# Reshaping a helical minibinder against a Streptomyces single-stranded DNA-binding protein

Target, a single-stranded DNA-binding protein from Streptomyces: MNETLVTLVGNAATAVDFRETATGGMARFRFAVTPRRWDREKQLWADGRTSFYTVWSWRTLAANLAGSVSVGEPLVVHGRLKVREEEQAGQRRAFVDVEAVAVGHDLSRGTAAFRRAVRTEPVLTERPERNTDGDADLSRRDREGAAEMAAVS

Starting binder, 87 residues: NNEREEVKKELEKLVKELKKVSDDEEKMKKAMKKFFKKMKKNADPEEMREYFELLSKKVKDLSEESQEIVEAFILAVMKYVRRKRRQ

Folding the sequences together gives this model.
């Protein structure tokens, strides 16, 4: 109902970390958005401060991302924005997550080849999300983010 | 062969240094710039992507702030490589 939808334009800052979980594929990558601003003194466009997002995706989108995106590639990410806070060394820090709905290459900055995904047969049975299971290789921050995202689906 | 092993050794040295100076952004930037200068002589753009992926993986135990410093550096280098190829 009161979800925040965002559309972000930027670059993949890491490779896509893809895992199979009990409920399907899960993918995670860091995404950097750097505003362009006019530098009056130099009379040119310059980069502003970069904002970083952690992009999460599930099931078919996760697999397609893992097969399609490499570090540095320019992307448009559309999804649900979530802000969470954690305490590190006595300081509160905000982390910004995006649950991706759609991701595409930014064709204003390059070309891309499209391939149609192969249709996957439905699983015979399906259970509610249990994303905290099977993510032992994730960092604590990643596990907490994955569990939070799974709770809202 | 020997070039790949040399870059991997330099990457391990970089990771050690980043963990040592992880709370000092300027020292982290200096260390990464030094590594890039060596890598530029010995690696093509596709090899650079491979080494950056490995770097990101090896620093996942650092704070998020420190990881963002590394991620920003990687993007700056990739931007530089793209600009150089256009010329």
């Amino acid at each position: 109902m009161n979800e925040t939808l965002v559309t972000l334009v930027g670059n993949a800052a890491t490779a896509v970390d893809f895992r199979e979980t009990a409920t399907g594929g899960m993918a995670r990558f860091r995404f950097a958005v750097t505003p362009r601003r006019w530098d009056r003194e130099k009379q040119l466009w310059a980069d502003g401060r970069t904002s970083f997002y952690t992009v999460w995706s599930w099931r078919t989108l996760a697999a397609n991302l893992a097969g399609s995106v490499s570090v540095g590639e320019p992307l448009v990410v559309h999804g649900r924005l979530k802000v969470r806070e954690e305490e590190q060394a006595g300081q509160r820090r905000a982390f910004v997550d995006v649950e991706a709905v759609a991701v595409g290459h930014d064709l204003s900055r390059g070309t891309a080849a499209f391939r149609r995904a192969v249709r996957t047969e439905p699983v015979l049975t399906e259970r509610p999300e249990r994303n905290t299971d099977g993510d032992a290789d994730l960092s604590r921050r990643d596990r907490e983010g994955a569990a939070e995202m799974a709770a809202v689906s | 062969n020997n070039e790949r092993e040399e870059v991997k050794k330099e990457l391990e040295k970089l990771v050690k240094e980043l963990k040592k100076v992880s709370d000092d952004e300027e020292k982290m930037k200096k260390a990464m710039k030094k590594f890039f200068k060596k890598m530029k002589k010995n690696a093509d753009p596709e090899e650079m992507r491979e080494y950056f992926e490995l770097l990101s993986k090896k620093v996942k135990d650092l704070s998020e702030e420190s990881q963002e410093i590394v991620e920003a550096f990687i993007l700056a280098v990739m931007k530089y490589v793209r600009r150089k190829r256009r010329q």

The site was a set of target strands and loops, with the aromatics F52 and F95 near the arginines R30 and R93, and a less charged stretch around A13, T14, A15 and V71. The binder met it mainly through helix 4, with help from helix 3 and the loop between them. All structures and outcomes here were computed, not measured.

## Helix 4 at target R30 and F52

Carrying E68->Y, the modelled complex appeared far less stable than the starting design. Binder E68 had formed a salt bridge with target R30 while lying against target F52. The mutant could not be placed reliably, which suggested that the acid helped anchor the helix.

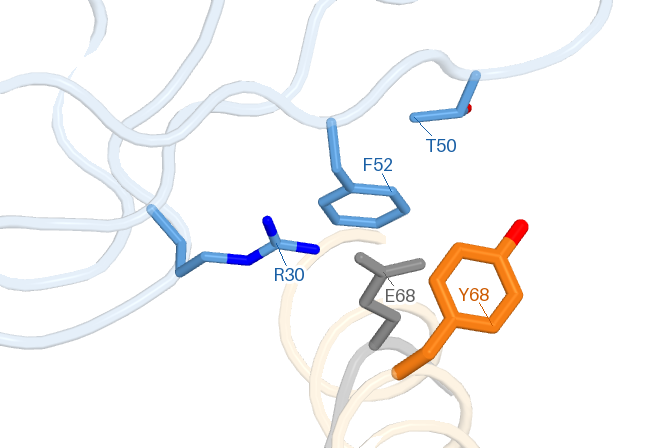
E68->Y beside target R30, T50 and F52, with the old side chain gray, the new one orange and the target's residues blue. Only one of the repeated predictions is pictured each time, with dashes for its possible hydrogen bonds; some don't hold up in repeat predictions, and the text doesn't count them.

With N2->H, engagement with the target was predicted to be preserved. This helix 1 position made no lasting contact with either side chain, and the starting design stayed the running best.

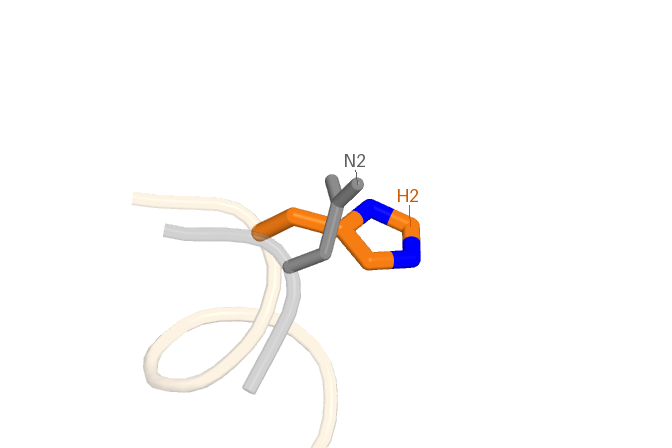
N2->H, with no target residue near enough to be drawn.

For E71->D, binding was expected to decrease sharply. Binder E71, on helix 4, had rested on target A13, T14, R30 and F52 and paired with the charge of R30. The mutant had no dependable pose. Aspartate keeps the charge but is one carbon shorter, so reach probably mattered.

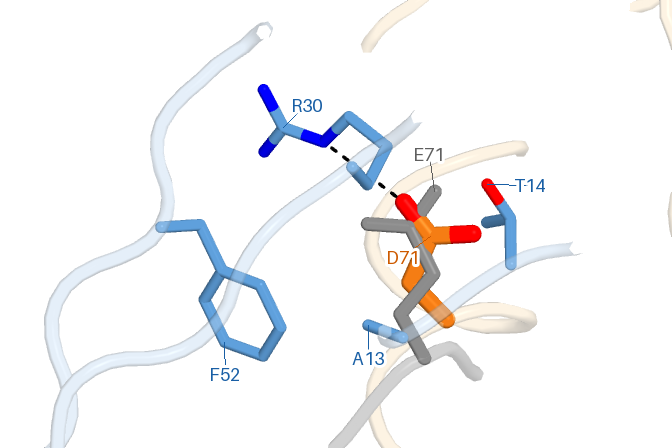
E71->D near target A13, T14, R30 and F52.

The E71->Y swap improved predicted affinity and became the running best. Tyrosine covered the same four target residues without the salt bridge, and binder K60 also lost its pairing with target D17. A broad ring, able to lie against both aromatic and arginine side chains, apparently served this patch better than a charge.

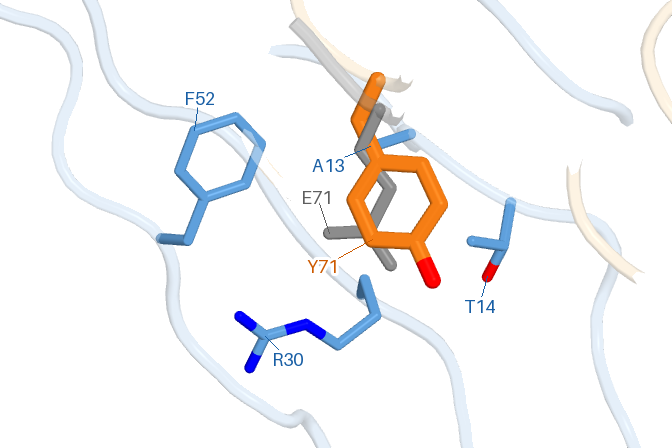
E71->Y against target A13, T14, R30 and F52.

## The flanks of helix 4

Carrying E64->A/E65->R/R82->A, the modelled complex appeared much less stable than the running best. Binder E64 had bridged to target R30 and R141 and touched target F95. Binder E65 had grazed target R93, and binder R82 had hydrogen bonded to the backbone of target G72. No reliable pose emerged, and the blame could not be divided among the swaps.

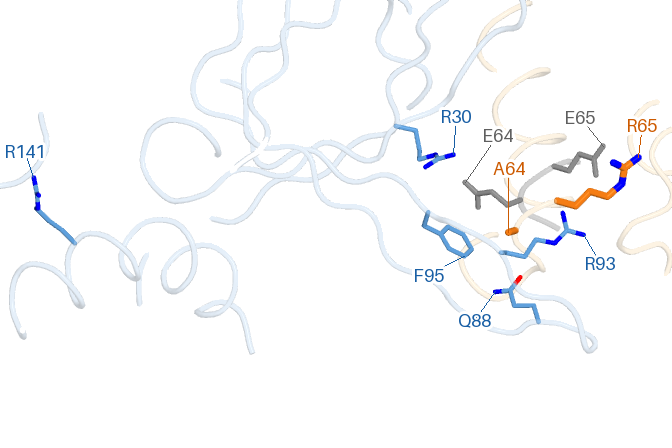
The E64->A/E65->R swaps near target R30, Q88, R93, F95 and R141.

With R49->M/E68->V/L75->A, engagement was predicted to be severely impaired. Binder R49 had leaned on target S70, binder E68 had held target R30 and F52, and binder L75 had covered target N11 and A13. The mutant's placement was uncertain. Removing an acid and trimming a hydrophobic side chain could each have contributed.

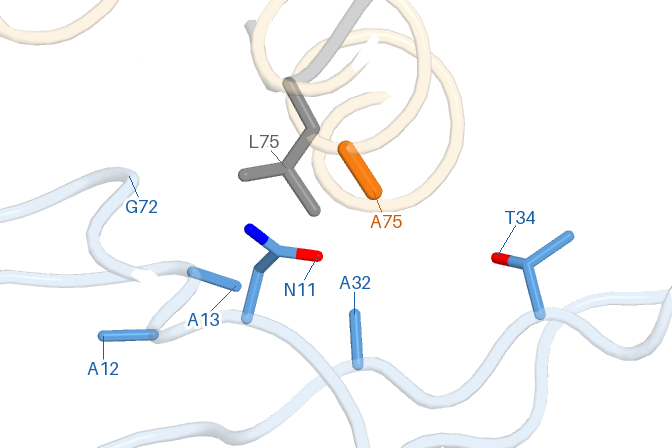
The L75->A swap near target N11, A12, A13, A32, T34 and G72.

For E64->Y, binding was expected to increase, and this mutant became the running best. Position 64 traded its salt bridges for packing on target Q88, R93 and F95, a hydrogen bond to target E86 and a backbone hydrogen bond with Q88. The ring likely suited the flat surfaces that arginine and phenylalanine offer. Elsewhere, binder E68 and K79 gained salt bridges to target R93 and D47, respectively, and binder M78 settled on target G72.

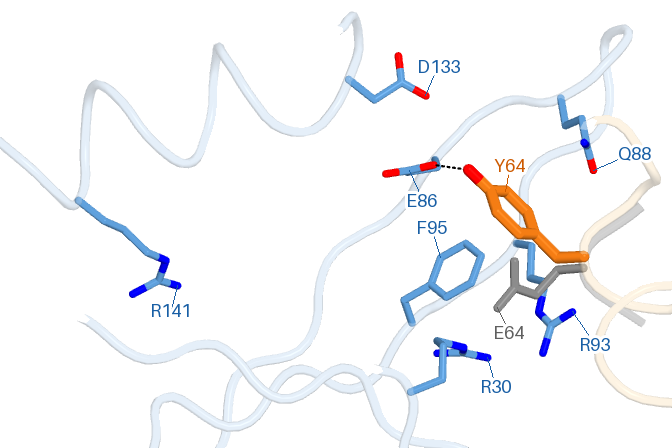
E64->Y among target R30, E86, Q88, R93 and F95.

On this new background, E68->Y greatly diminished predicted affinity. Binder E68 had been pairing with both R30 and R93 of the target, and without it no trustworthy pose was found. With positions 64 and 71 now neutral, those arginines may have had little else to balance them.

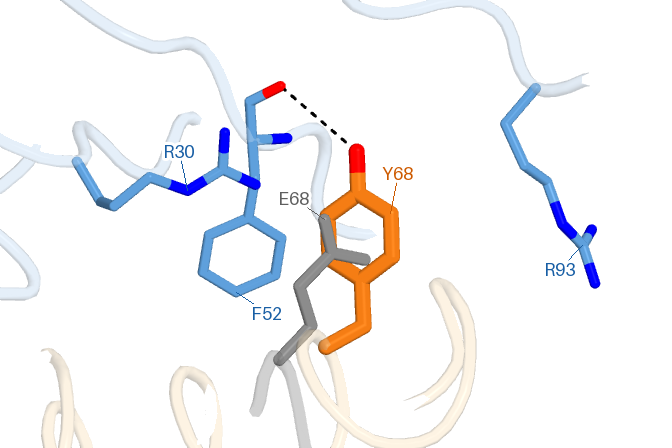
E68->Y beside target R30, F52 and R93.

## Helix 3 and the connecting loop

Carrying K60->E, the modelled complex appeared less stable than the running best. The binder's loop lysine had only brushed target D17, and the glutamate only brushed target R28. Such faint contacts explained little, though an acid near D17 may have been repelled.

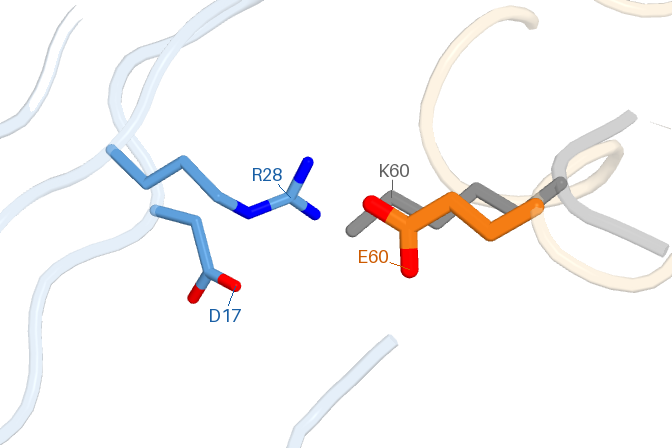
K60->E near target D17 and R28.

With F52->M/E53->Q/A72->L, engagement was predicted to be strongly enhanced, giving a new running best. On helix 3, binder M52 just reached target V71, where the phenylalanine had made no stable contact. Binder Q53 kept the glutamate's packing and backbone hydrogen bond at target V71 and added target A15. On helix 4, binder L72 lay against target T50 and F52, whereas alanine had scarcely reached F52.

Binder S56 also gained a hydrogen bond to the backbone of target A15, binder K57 packed on that residue, and binder Y64 met target E86 more closely. The binder's R49 hydrogen bond and K79 salt bridge were lost. Better coverage of uncharged surface plausibly drove the gain, but no swap was tested alone.

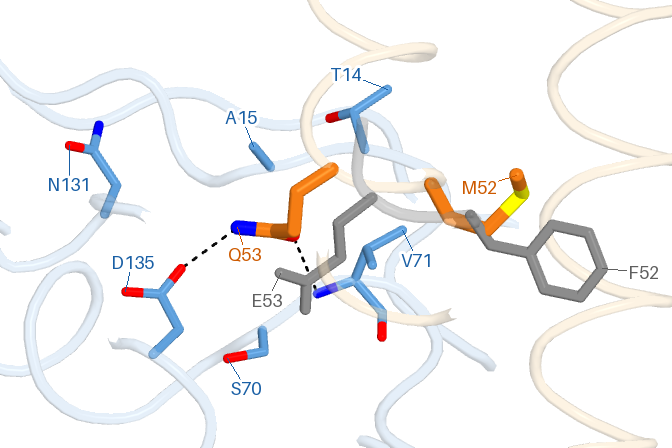
The F52->M/E53->Q swaps near target T14, A15, S70 and V71.

## The middle of helix 4 and its neighbours

For E68->Y in this setting, binding was expected to decrease steeply. Tyrosine stayed on target F52 and hydrogen bonded to the backbone of target T50, but both salt bridges disappeared. Binder Y64 also let go of target E86, and binder Y71 of target A13. Extra packing by binder L75 evidently did not compensate.

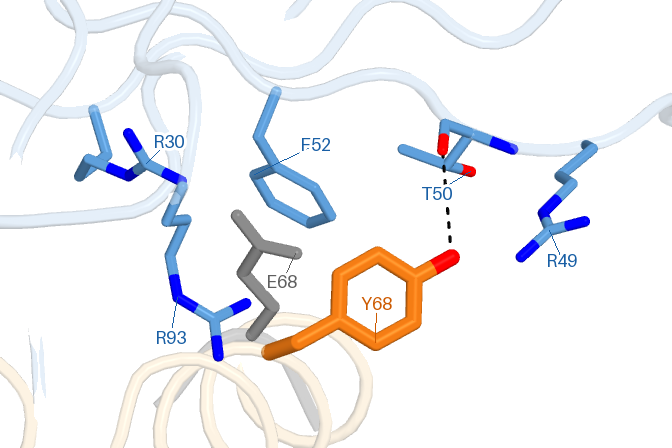
E68->Y among target R30, R49, T50, F52 and R93.

The Y71->R swap cut predicted affinity heavily. Arginine touched the same four target residues as tyrosine, but brought a positive charge next to target R30, and binder E68 lost its bridge to that residue. Repulsion was the likely cause, a reminder that similar packing can hide very different chemistry.

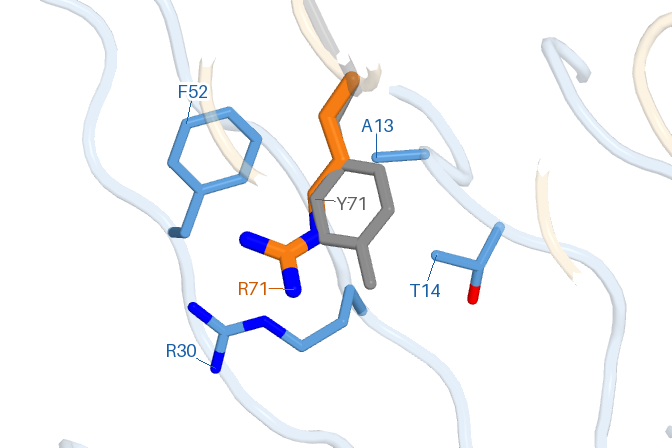
Y71->R against target A13, T14, R30 and F52.

Carrying R49->K, the modelled complex appeared as stable as the running best, which was kept. The helix 3 arginine had skimmed target S70 and V71, while lysine packed on S70, as did binder Q53. This edge position seemed content with either base.

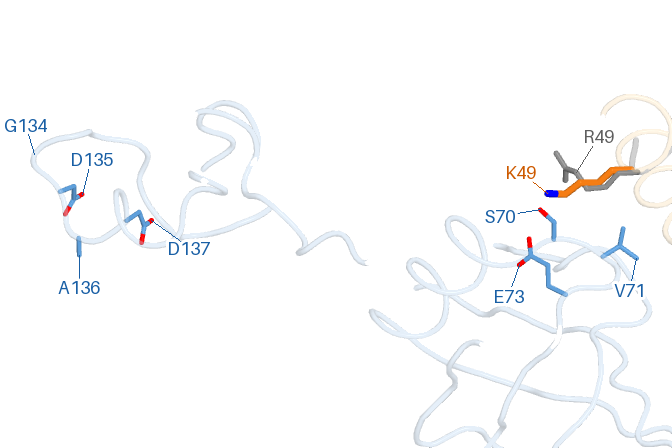
R49->K near target S70, V71 and E73.

With E68->R, engagement was predicted to be impaired. Arginine still lay on target F52, but gave up both salt bridges and sat near the target's own R49, another positive charge. Binder Y64 lost its hold on target E86 as well. The penalty was smaller than for tyrosine, so charge alone could not account for this position; shape may have counted too.

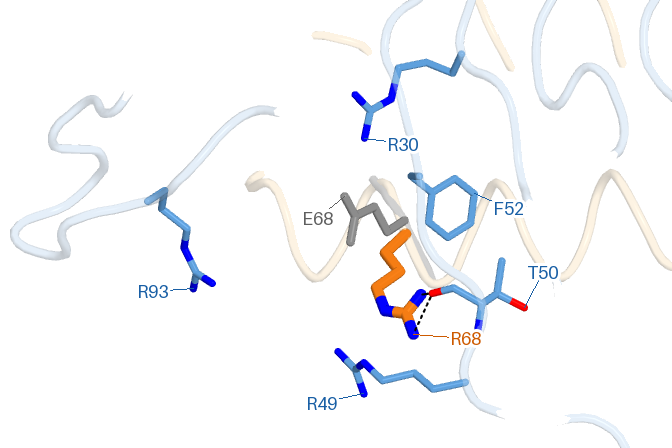
E68->R among target R30, R49, T50, F52 and R93.

For L75->Y, binding was expected to fall far below the running best. Binder L75 had rested on target A13, whereas tyrosine contacted target N11 instead. Binder K79 regained its bridge to target D47, to no net benefit. The ring was perhaps too bulky for the spot that leucine filled.

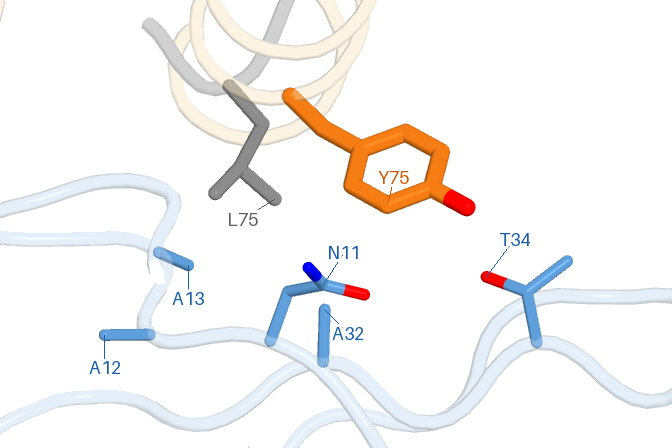
L75->Y near target N11, A12, A13, A32 and T34.

## The loop and the start of helix 4

The K60->N mutant retained its predicted affinity and did not displace the running best. Binder K60 had by now formed a salt bridge with target D17, while asparagine made only glancing contact with target R141. That bridge therefore seemed dispensable, and the earlier glutamate result looked more like a cost of negative charge.

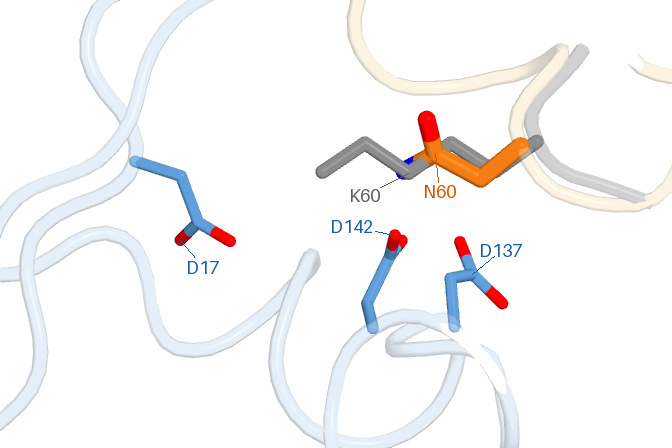
K60->N near target D17, D137 and D142.

Carrying Y64->F, the modelled complex appeared as stable as the running best, so tyrosine stayed. Phenylalanine lost the hydrogen bonds to target E86 and Q88 but packed on target Q88, R93, F95 and R141. The ring, rather than the hydroxyl, seemed to supply the benefit.

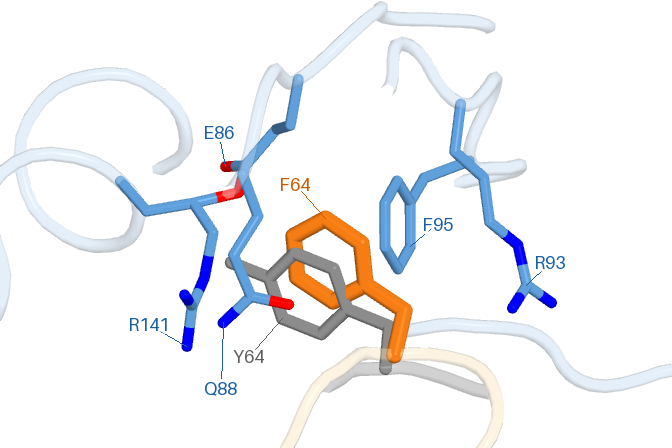
Y64->F among target E86, Q88, R93, F95 and R141.

With K57->L/K60->E/E68->Y, engagement was predicted to be badly impaired. The replaced binder residues had, in order, touched target A15, paired with target D17, and bridged target R30 and R93. No convincing pose was obtained. The swaps at 60 and 68 had each been unfavorable alone, so little could be learned about L57.

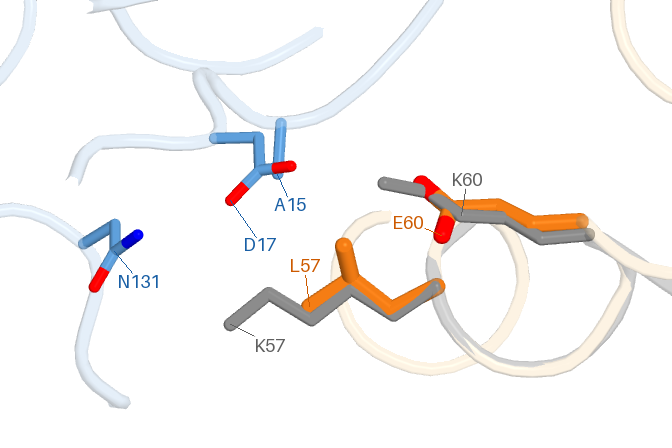
The K57->L/K60->E swaps near target A15, D17 and N131, with the mutant laid onto the earlier design's pose.

For K57->L/Y64->E/E68->Y, binding was expected to decrease relative to the running best. Binder L57 kept the contact with target A15, and binder Y68 lay on target F52 without salt bridges. Binder E64 lost the tyrosine's hydrogen bonds but paired with target R30, to which binder Q67 also hydrogen bonded. The drop was milder than for E68->Y alone, possibly because R30 had an acidic partner again, though the three swaps were not separated.

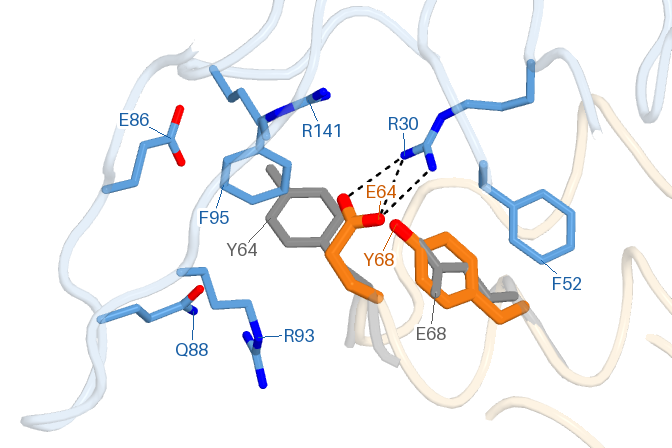
The Y64->E/E68->Y swaps among target R30, F52, E86, Q88, R93 and F95.

## What this target wants

The best design overall carried F52->M/E53->Q/E64->Y/E71->Y/A72->L. It had a confidently modelled interface and was predicted to bind far better than the start.

Final binder: NNEREEVKKELEKLVKELKKVSDDEEKMKKAMKKFFKKMKKNADPEEMREYMQLLSKKVKDLSYESQEIVYLFILAVMKYVRRKRRQ

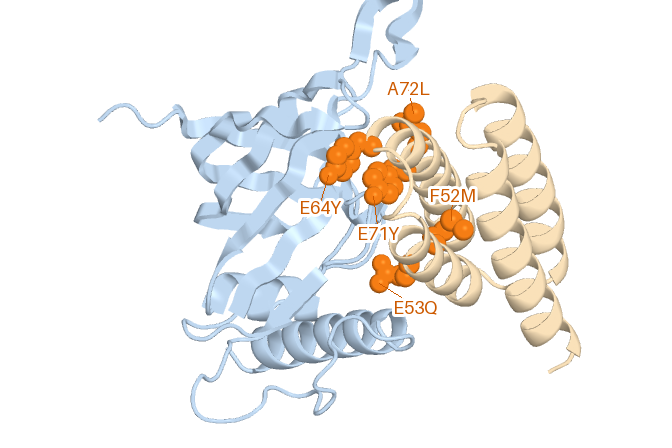
The whole final complex, with the target pale blue, the binder pale orange and the side chains that differ from the start as orange spheres.

The predictions favored a helix 4 with one acid between two aromatic rings. Binder position 68 did best as glutamate, pairing with target R30 and R93. Position 64 suited tyrosine or phenylalanine against target R93 and F95, and position 71 suited tyrosine across target A13, T14, R30 and F52. Leucine at 75 covered target A13.

The models also favored binder M52, Q53 and L72 as a set, with Q53 at target A15 and V71 and L72 on target T50 and F52. Binder positions 2, 49 and 60 were more forgiving, accepting histidine, lysine and asparagine, respectively.

The changes to avoid, according to the predictions, were replacing the glutamate at binder position 68, a short acid or an arginine at 71, tyrosine at 75 and glutamate at 60.